Substitutions in a nanobody against a bacterial cation transporter

The target is a bacterial cation transporter, or possibly one domain of it: MDYQILHTTLGRFRIRVPDLSNNPHYARRLDWLVASLDFVTDVRINVQTGSLIIHYEASEVLSGTLLENIFTAIRQASITEIPHSYLLFER

The starting binder is a nanobody of 114 residues: QVQLVESGGGLVQAEGSLRLSCLVSGDIFSVVPVGWYRQAPGKQREFVARITPGGSTTYADSVRGRFTISKDNSKKTLYLQMGSLQPEDTAVYYCRLRSFNDYWGQGTQVTVSS

Predicted starting complex, target first:
Amino acid sequence: MDYQILHTTLGRFRIRVPDLSNNPHYARRLDWLVASLDFVTDVRINVQTGSLIIHYEASEVLSGTLLENIFTAIRQASITEIPHSYLLFER
Amino acid sequence: QVQLVESGGGLVQAEGSLRLSCLVSGDIFSVVPVGWYRQAPGKQREFVARITPGGSTTYADSVRGRFTISKDNSKKTLYLQMGSLQPEDTAVYYCRLRSFNDYWGQGTQVTVSS
Repeated sequence: MDYQILHTTLGRFRIRVPDLSNNPHYARRLDWLVASLDFVTDVRINVQTGSLIIHYEASEVLSGTLLENIFTAIRQASITEIPHSYLLFER
Repeated sequence: QVQLVESGGGLVQAEGSLRLSCLVSGDIFSVVPVGWYRQAPGKQREFVARITPGGSTTYADSVRGRFTISKDNSKKTLYLQMGSLQPEDTAVYYCRLRSFNDYWGQGTQVTVSS
């Protein structure tokens, strides 16, 4: 199972994504993919717990539609190339 | 090292307009979402608007139809055009660049008089 929904409230999801645990490359790719989704207003990732927290503007999107896009990003993050300038702050 | 500098705030009468700018240093500007937040006295900071690298925009319900977010990648500048301003829009407005880390500007004060 690629993920587990832990908590849902209007405008916020918390999702466990096991591939995030101690996997900073995956975490950066997932962060970039999810942060770029329509209607998403904030993303927080905790690589220690493998959790993904997403805030979104609930008045513009059905939560089920956004969840499907998040699930797609979780599946794609293992193979997605991301821009070098996104990585610059790693030094 | 990303620095964000807001400008364009000020005092404006109700129903007036104002345009905020945020100059961003750093190559990351064009490849991550950027947006505006605001904090009124005694309130929690709230989302206003954001724009994605692909140009898709999202607005808080309270500002939809009155505010327009845009950006110019070549100038690394984020804009917020605010129209039909009301006293409840009074706040410090912050620009934010979200990558794996958070980067915030220092804020610019907008005051709307009745």

All structures and binding effects described here are predictions, and none has been measured. Numbering is sequential along each chain and follows no antibody scheme. Residues belong to the binder unless marked as the target's.

The site includes a target helix bearing R28, D31, W32 and A35, which leads through a loop into a strand at T41 to R44. Target Y86 and F89 offer an aromatic patch, and target E57, S59 and E60 a polar one.

In the starting design, CDR1 lays I28 against the aromatic patch and P33 against target A35. CDR2 hydrogen-bonds to the target loop through R50, S56 and T58. In CDR3, R96 forms a salt bridge with target D42, R98 pairs with target D31 and D42, and F100 rests on the helix. Framework residues reach the strand and the polar patch.

Trial 1 makes F100→P in the starting design, and the variant ranks lower. Phenylalanine lies against target R28 and D31, whereas with proline the model cannot place the binder reliably. Proline removes the aromatic ring and restricts the backbone, and either effect could unsettle CDR3. The starting design remains the running best.

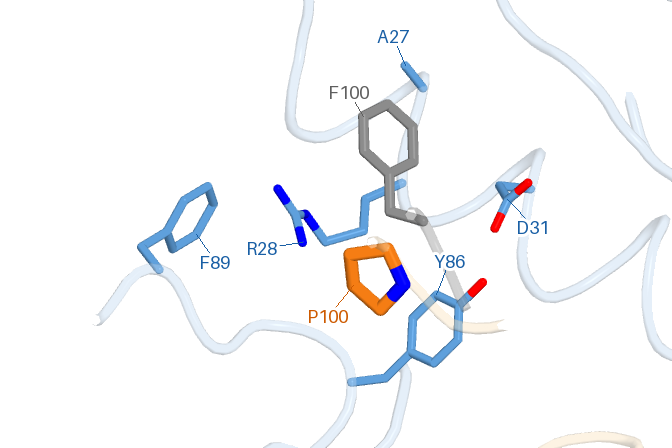
F100→P near target R28 and D31, with the old side chain gray, the new one orange and target residues blue, as in every close-up. The close-ups each come from a single predicted structure, whose polar contacts are dashed; some don't hold up in repeat predictions, and the text doesn't count them.

Trial 2 combines V32→A in CDR1 with S99→V in CDR3 and comes out far ahead in the prediction. A32 keeps little of valine's contact with target Y86, while V99 meets both target Y86 and F89, where serine reaches only the former. Nearby, F100 gains contact with target I45 and T52 with target S36, although R50 and Y59 lose hydrogen bonding. A nonpolar side chain plausibly suits the aromatic patch better than a hydroxyl does, but neither substitution can be credited alone. Both enter the running best.

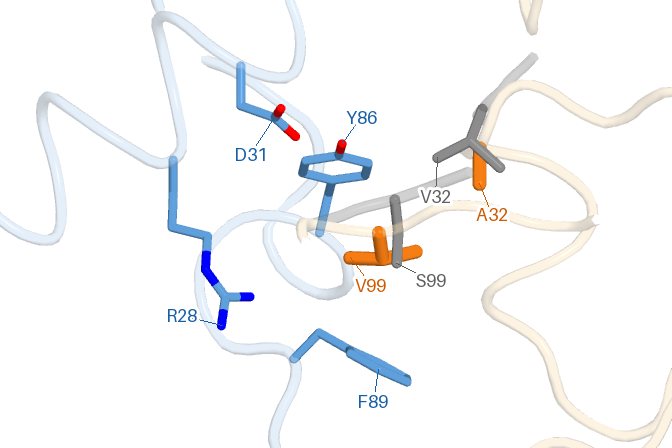
V32→A and S99→V, shown with target R28, D31, Y86 and F89.

Trial 3, S56→G in CDR2, is superior by the score. Serine hydrogen-bonds to target D38, which glycine only grazes, so the contacts do not explain the gain. Glycine permits backbone angles that other residues find difficult, and this may ease the shape of CDR2. The running best now carries A32, G56 and V99.

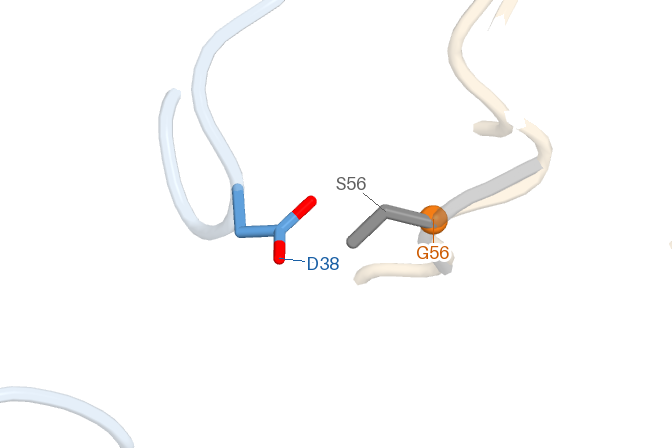
S56→G beside target D38.

Trial 4 introduces F100→S, which ranks lower than the running best. At this stage the phenylalanine ring spans target A27, R28, D31 and I45. Serine replaces that packing with a hydrogen bond to target R28, apparently a poor exchange. Even charged residues have nonpolar stems on which a ring can rest, so a charged surface need not call for a polar partner.

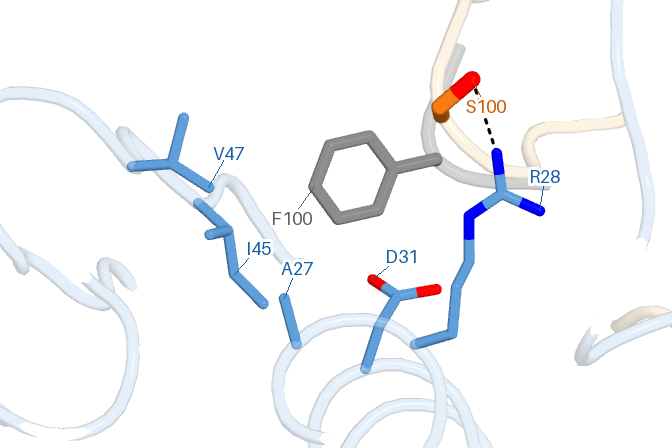
F100→S among target A27, R28, D31 and I45.

Trial 5 tests F100→R, and the design is far less likely to bind, by the model. The ring's contacts give way to no dependable binding geometry. Arginine could in principle pair with target D31, but it also brings positive charge toward target R28, and that repulsion may compound the loss of packing. F100 stays.

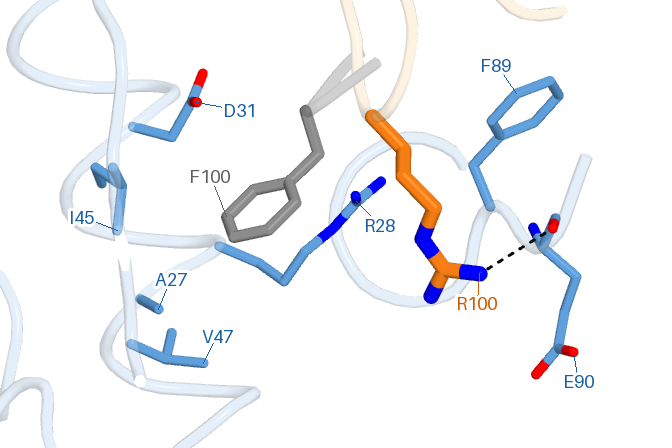
F100→R, with target A27, R28, D31 and I45 in view.

Trial 6 pairs Y59→I in CDR2 with R96→W in CDR3, and the result is inferior by the score. Position 59 only skims the target with either side chain. R96, however, has a salt bridge to target D42, and tryptophan finds no lasting contact to replace it. Losing the bridge probably costs more than is saved by removing a positive charge near target R44, though the substitutions are not separated here. Neither is kept.

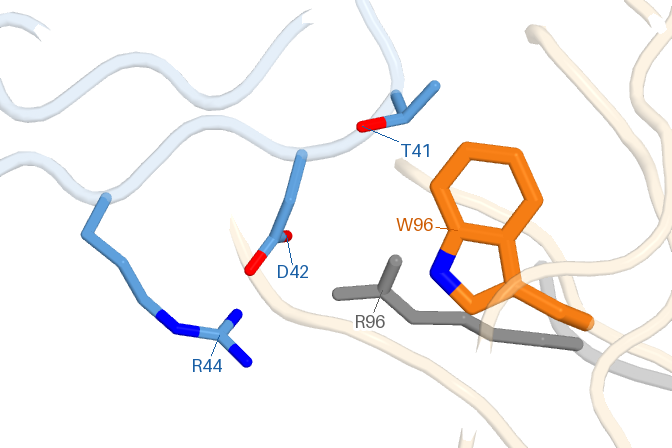
R96→W by target T41, D42 and R44.

In trial 7, G56→L and V99→I together come out behind in the prediction. Leucine presses against target D38, and isoleucine retains valine's contacts with target Y86 and F89. Meanwhile R50 loses its packing against target V40 and T41. A nonpolar group beside an aspartate may hinder its hydration, or isoleucine may be too bulky at 99. Added contact is evidently no guarantee of a better design.

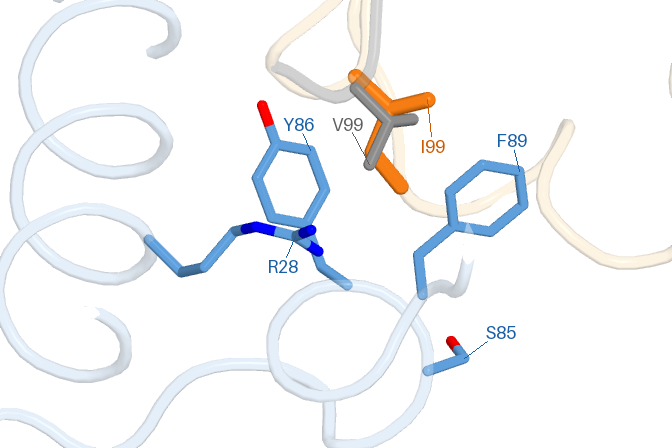
V99→I alongside target S85, Y86 and F89.

Trial 8 makes V99→E alone and ranks far lower. Valine sits against target Y86 and F89, but the glutamate variant has no well-defined position on the target. The likely difficulty is that a carboxylate must shed water to lie against aromatic rings, which offer it little in return. V99 is retained.

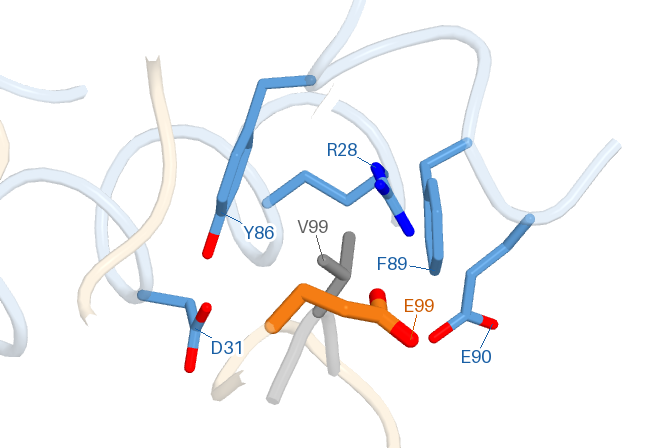
V99→E, shown with target Y86, F89 and E90.

Trial 9 joins R98→Y to the reversion V99→S and is far inferior by the score. In the running best, R98 forms a salt bridge with target D31 and a hydrogen bond to the backbone of target V43, linking helix and strand. Tyrosine lacks the charge, serine lacks valine's nonpolar surface, and the variant's placement is uncertain. Since the starting design forms an interface with S99, the loss of arginine probably contributes.

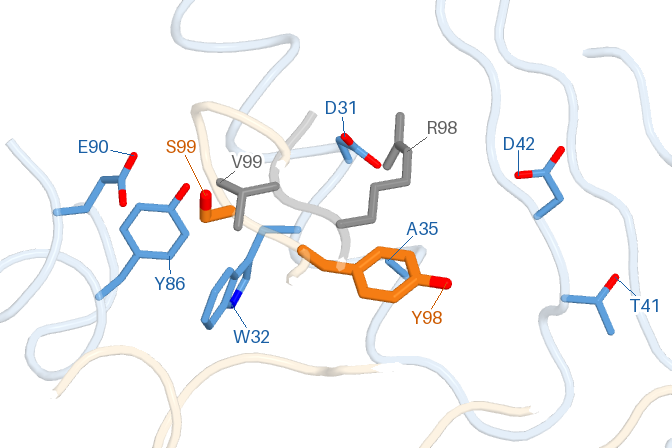
R98→Y and V99→S amid target D31, D42 and Y86.

Trial 10, P53→L in CDR2, comes out far behind in the prediction. Proline lightly brushes target W32 and S36, and leucine makes fuller contact with that tryptophan. Other contacts shift in both directions, with T58 losing its hydrogen bond to the backbone of target F39 and V31 leaving target Y86. Proline may therefore matter mainly for holding the loop in shape, and it stays.

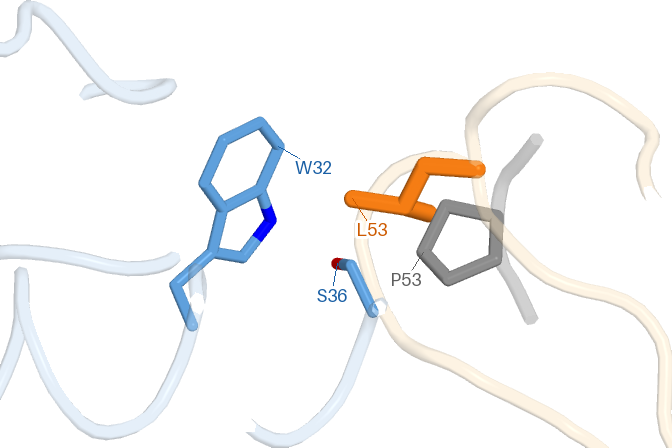
P53→L next to target W32 and S36.

Trial 11 makes P33→V in CDR1, leaving the design less likely to bind, by the model. Both residues rest on target A35, so the direct contact does not account for the difference. Farther away, R96 and R98 gain polar contacts while R50 changes hydrogen-bond partners and loses packing. The rigidity of proline may help here too, and the running best is unchanged.

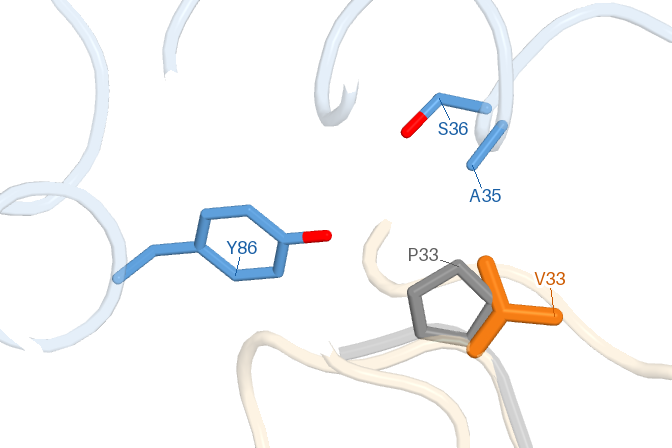
P33→V with target A35, S36 and Y86.

Trial 12 applies V99→L and F100→L, and the pair ranks far lower. The original residues cover the aromatic patch and the target surface around R28 and I45, whereas the leucines yield no trustworthy arrangement of the complex. Both positions remain nonpolar, which suggests that shape matters at one or both. Leucine branches farther from the backbone than valine and lacks the flat face of phenylalanine.

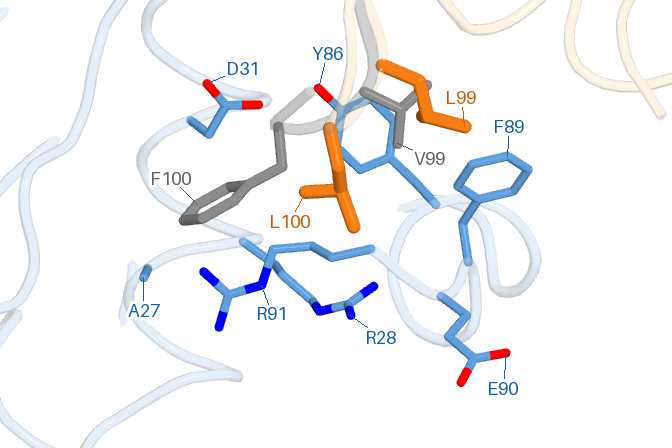
V99→L and F100→L near target R28, D31, Y86 and F89.

Trial 13, with V99→A and F100→Y, is far inferior by the score. Alanine still touches target F89 but gives up target Y86. Tyrosine stays against target R28 and D31 and hydrogen-bonds through its backbone to target Y86, yet it loses target A27 and I45. Nonpolar contact thus shrinks at both positions, and either loss could explain the result. V99 and F100 remain.

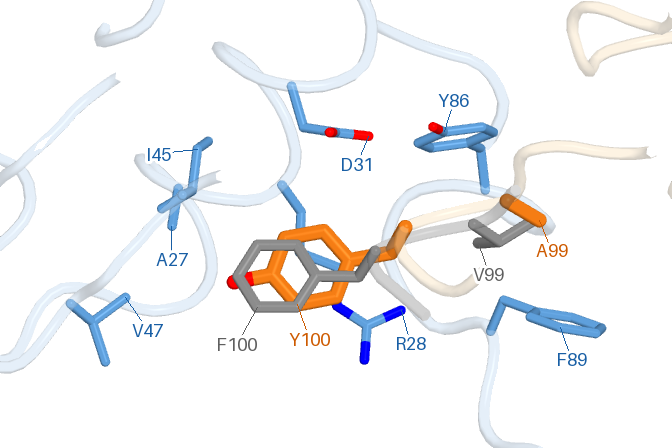
V99→A and F100→Y among target A27, R28, D31, I45, Y86 and F89.

Trial 14 introduces Y59→R and ranks about level with the running best. Arginine, like tyrosine, makes only glancing contact with target E57, and no salt bridge appears. D61 and R64 shed some contacts at the polar patch with little net effect. This side chain seems peripheral, which supports R96→W as the likelier cause of the decline in trial 6. Y59 is kept.

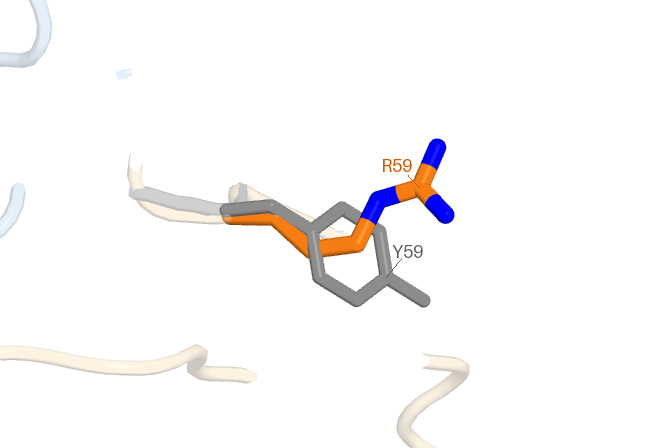
Y59→R, with no target residue close enough to be drawn.

With V99→Y, trial 15 comes out far behind in the prediction. An aromatic residue might seem a natural partner for target Y86 and F89, but the model finds no convincing way to seat this variant. The space that valine occupies is probably too small for a tyrosine ring.

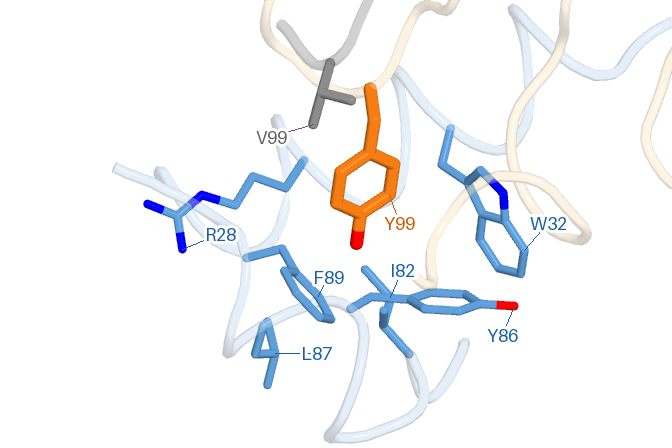
V99→Y, shown with target W32, Y86 and F89.

Trial 16 combines R96→Y with F100→K and is far less likely to bind, by the model. It removes both the charge that pairs with target D42 and the ring that lies on the target helix, and no reliable complex emerges. Lysine may also be repelled by target R28. The result agrees with earlier trials at these positions, although the share of each substitution is unknown.

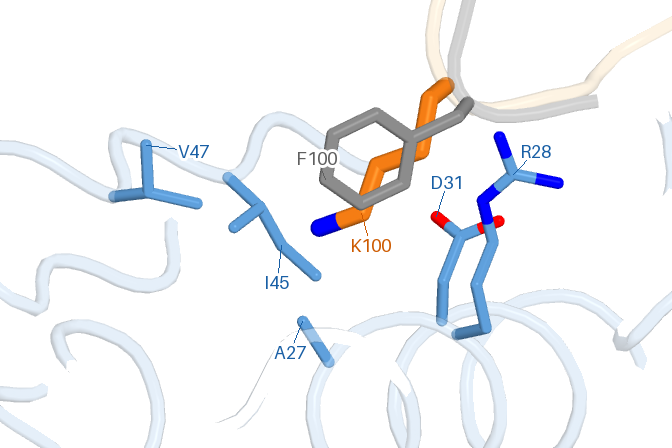
F100→K laid onto the earlier design's pose, near target A27, R28, D31 and I45.

Trial 17 makes R50→L in CDR2 and ranks higher. Arginine hydrogen-bonds to the backbone of target A35 and V40 and lies against target V40 and T41, which leucine scarcely reaches. Elsewhere, R96 replaces Y37 in hydrogen-bonding to the backbone of target T41, and the backbone of Y59 bonds to target E60. These contacts do not clearly explain the gain. One possibility is that partly burying arginine's charge costs more than its hydrogen bonds return. L50 joins the running best.

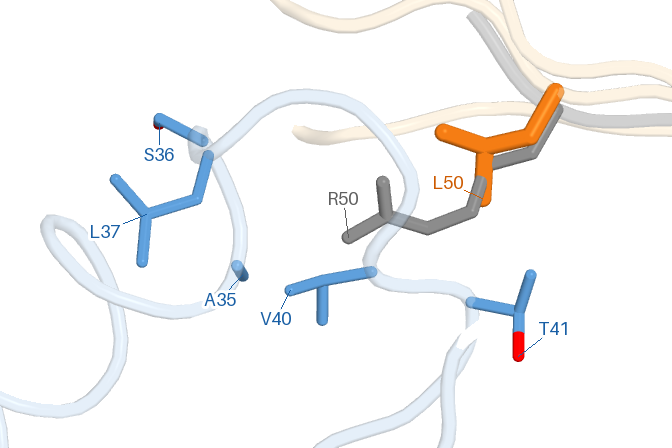
R50→L beside target A35, V40 and T41.

The overall best design carries V32→A, R50→L, S56→G and S99→V. It ranks far higher than the start, and its interface is predicted with confidence.

Its sequence is: QVQLVESGGGLVQAEGSLRLSCLVSGDIFSVAPVGWYRQAPGKQREFVALITPGGGTTYADSVRGRFTISKDNSKKTLYLQMGSLQPEDTAVYYCRLRVFNDYWGQGTQVTVSS

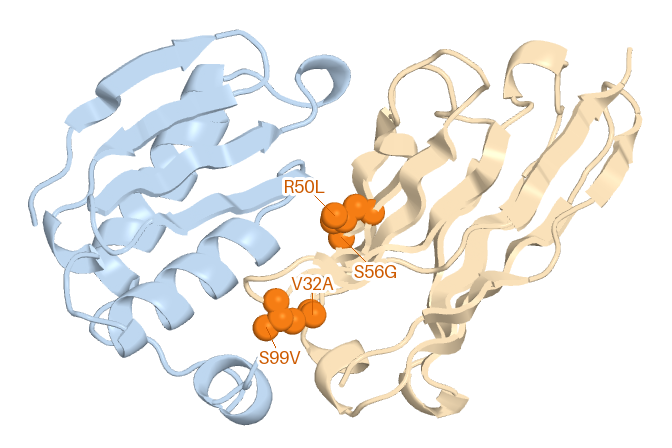
The whole final complex, with the target pale blue, the binder pale orange and the side chains that differ from the start as orange spheres.

Against this target, the predictions favor a CDR3 that combines positive charge with closely fitted nonpolar side chains. Arginines at 96 and 98 engage the acidic pair of target D31 and D42 and the strand backbone, although each is replaced only alongside another substitution. A compact valine at 99 suits target Y86 and F89, which I28 also covers, and phenylalanine at 100 suits the helix at target R28 and D31. T58 and R64 supply polar contacts to the target loop and polar patch, but their importance is untested.

Around this core, the predictions favor proline at 33 and 53, glycine at 56 and leucine over arginine at 50. They accept alanine at 32 in company with V99, and either tyrosine or arginine at 59. They disfavor a negative charge or a large ring at 99, any tested replacement of F100, and designs that trade the CDR3 arginines for aromatic residues.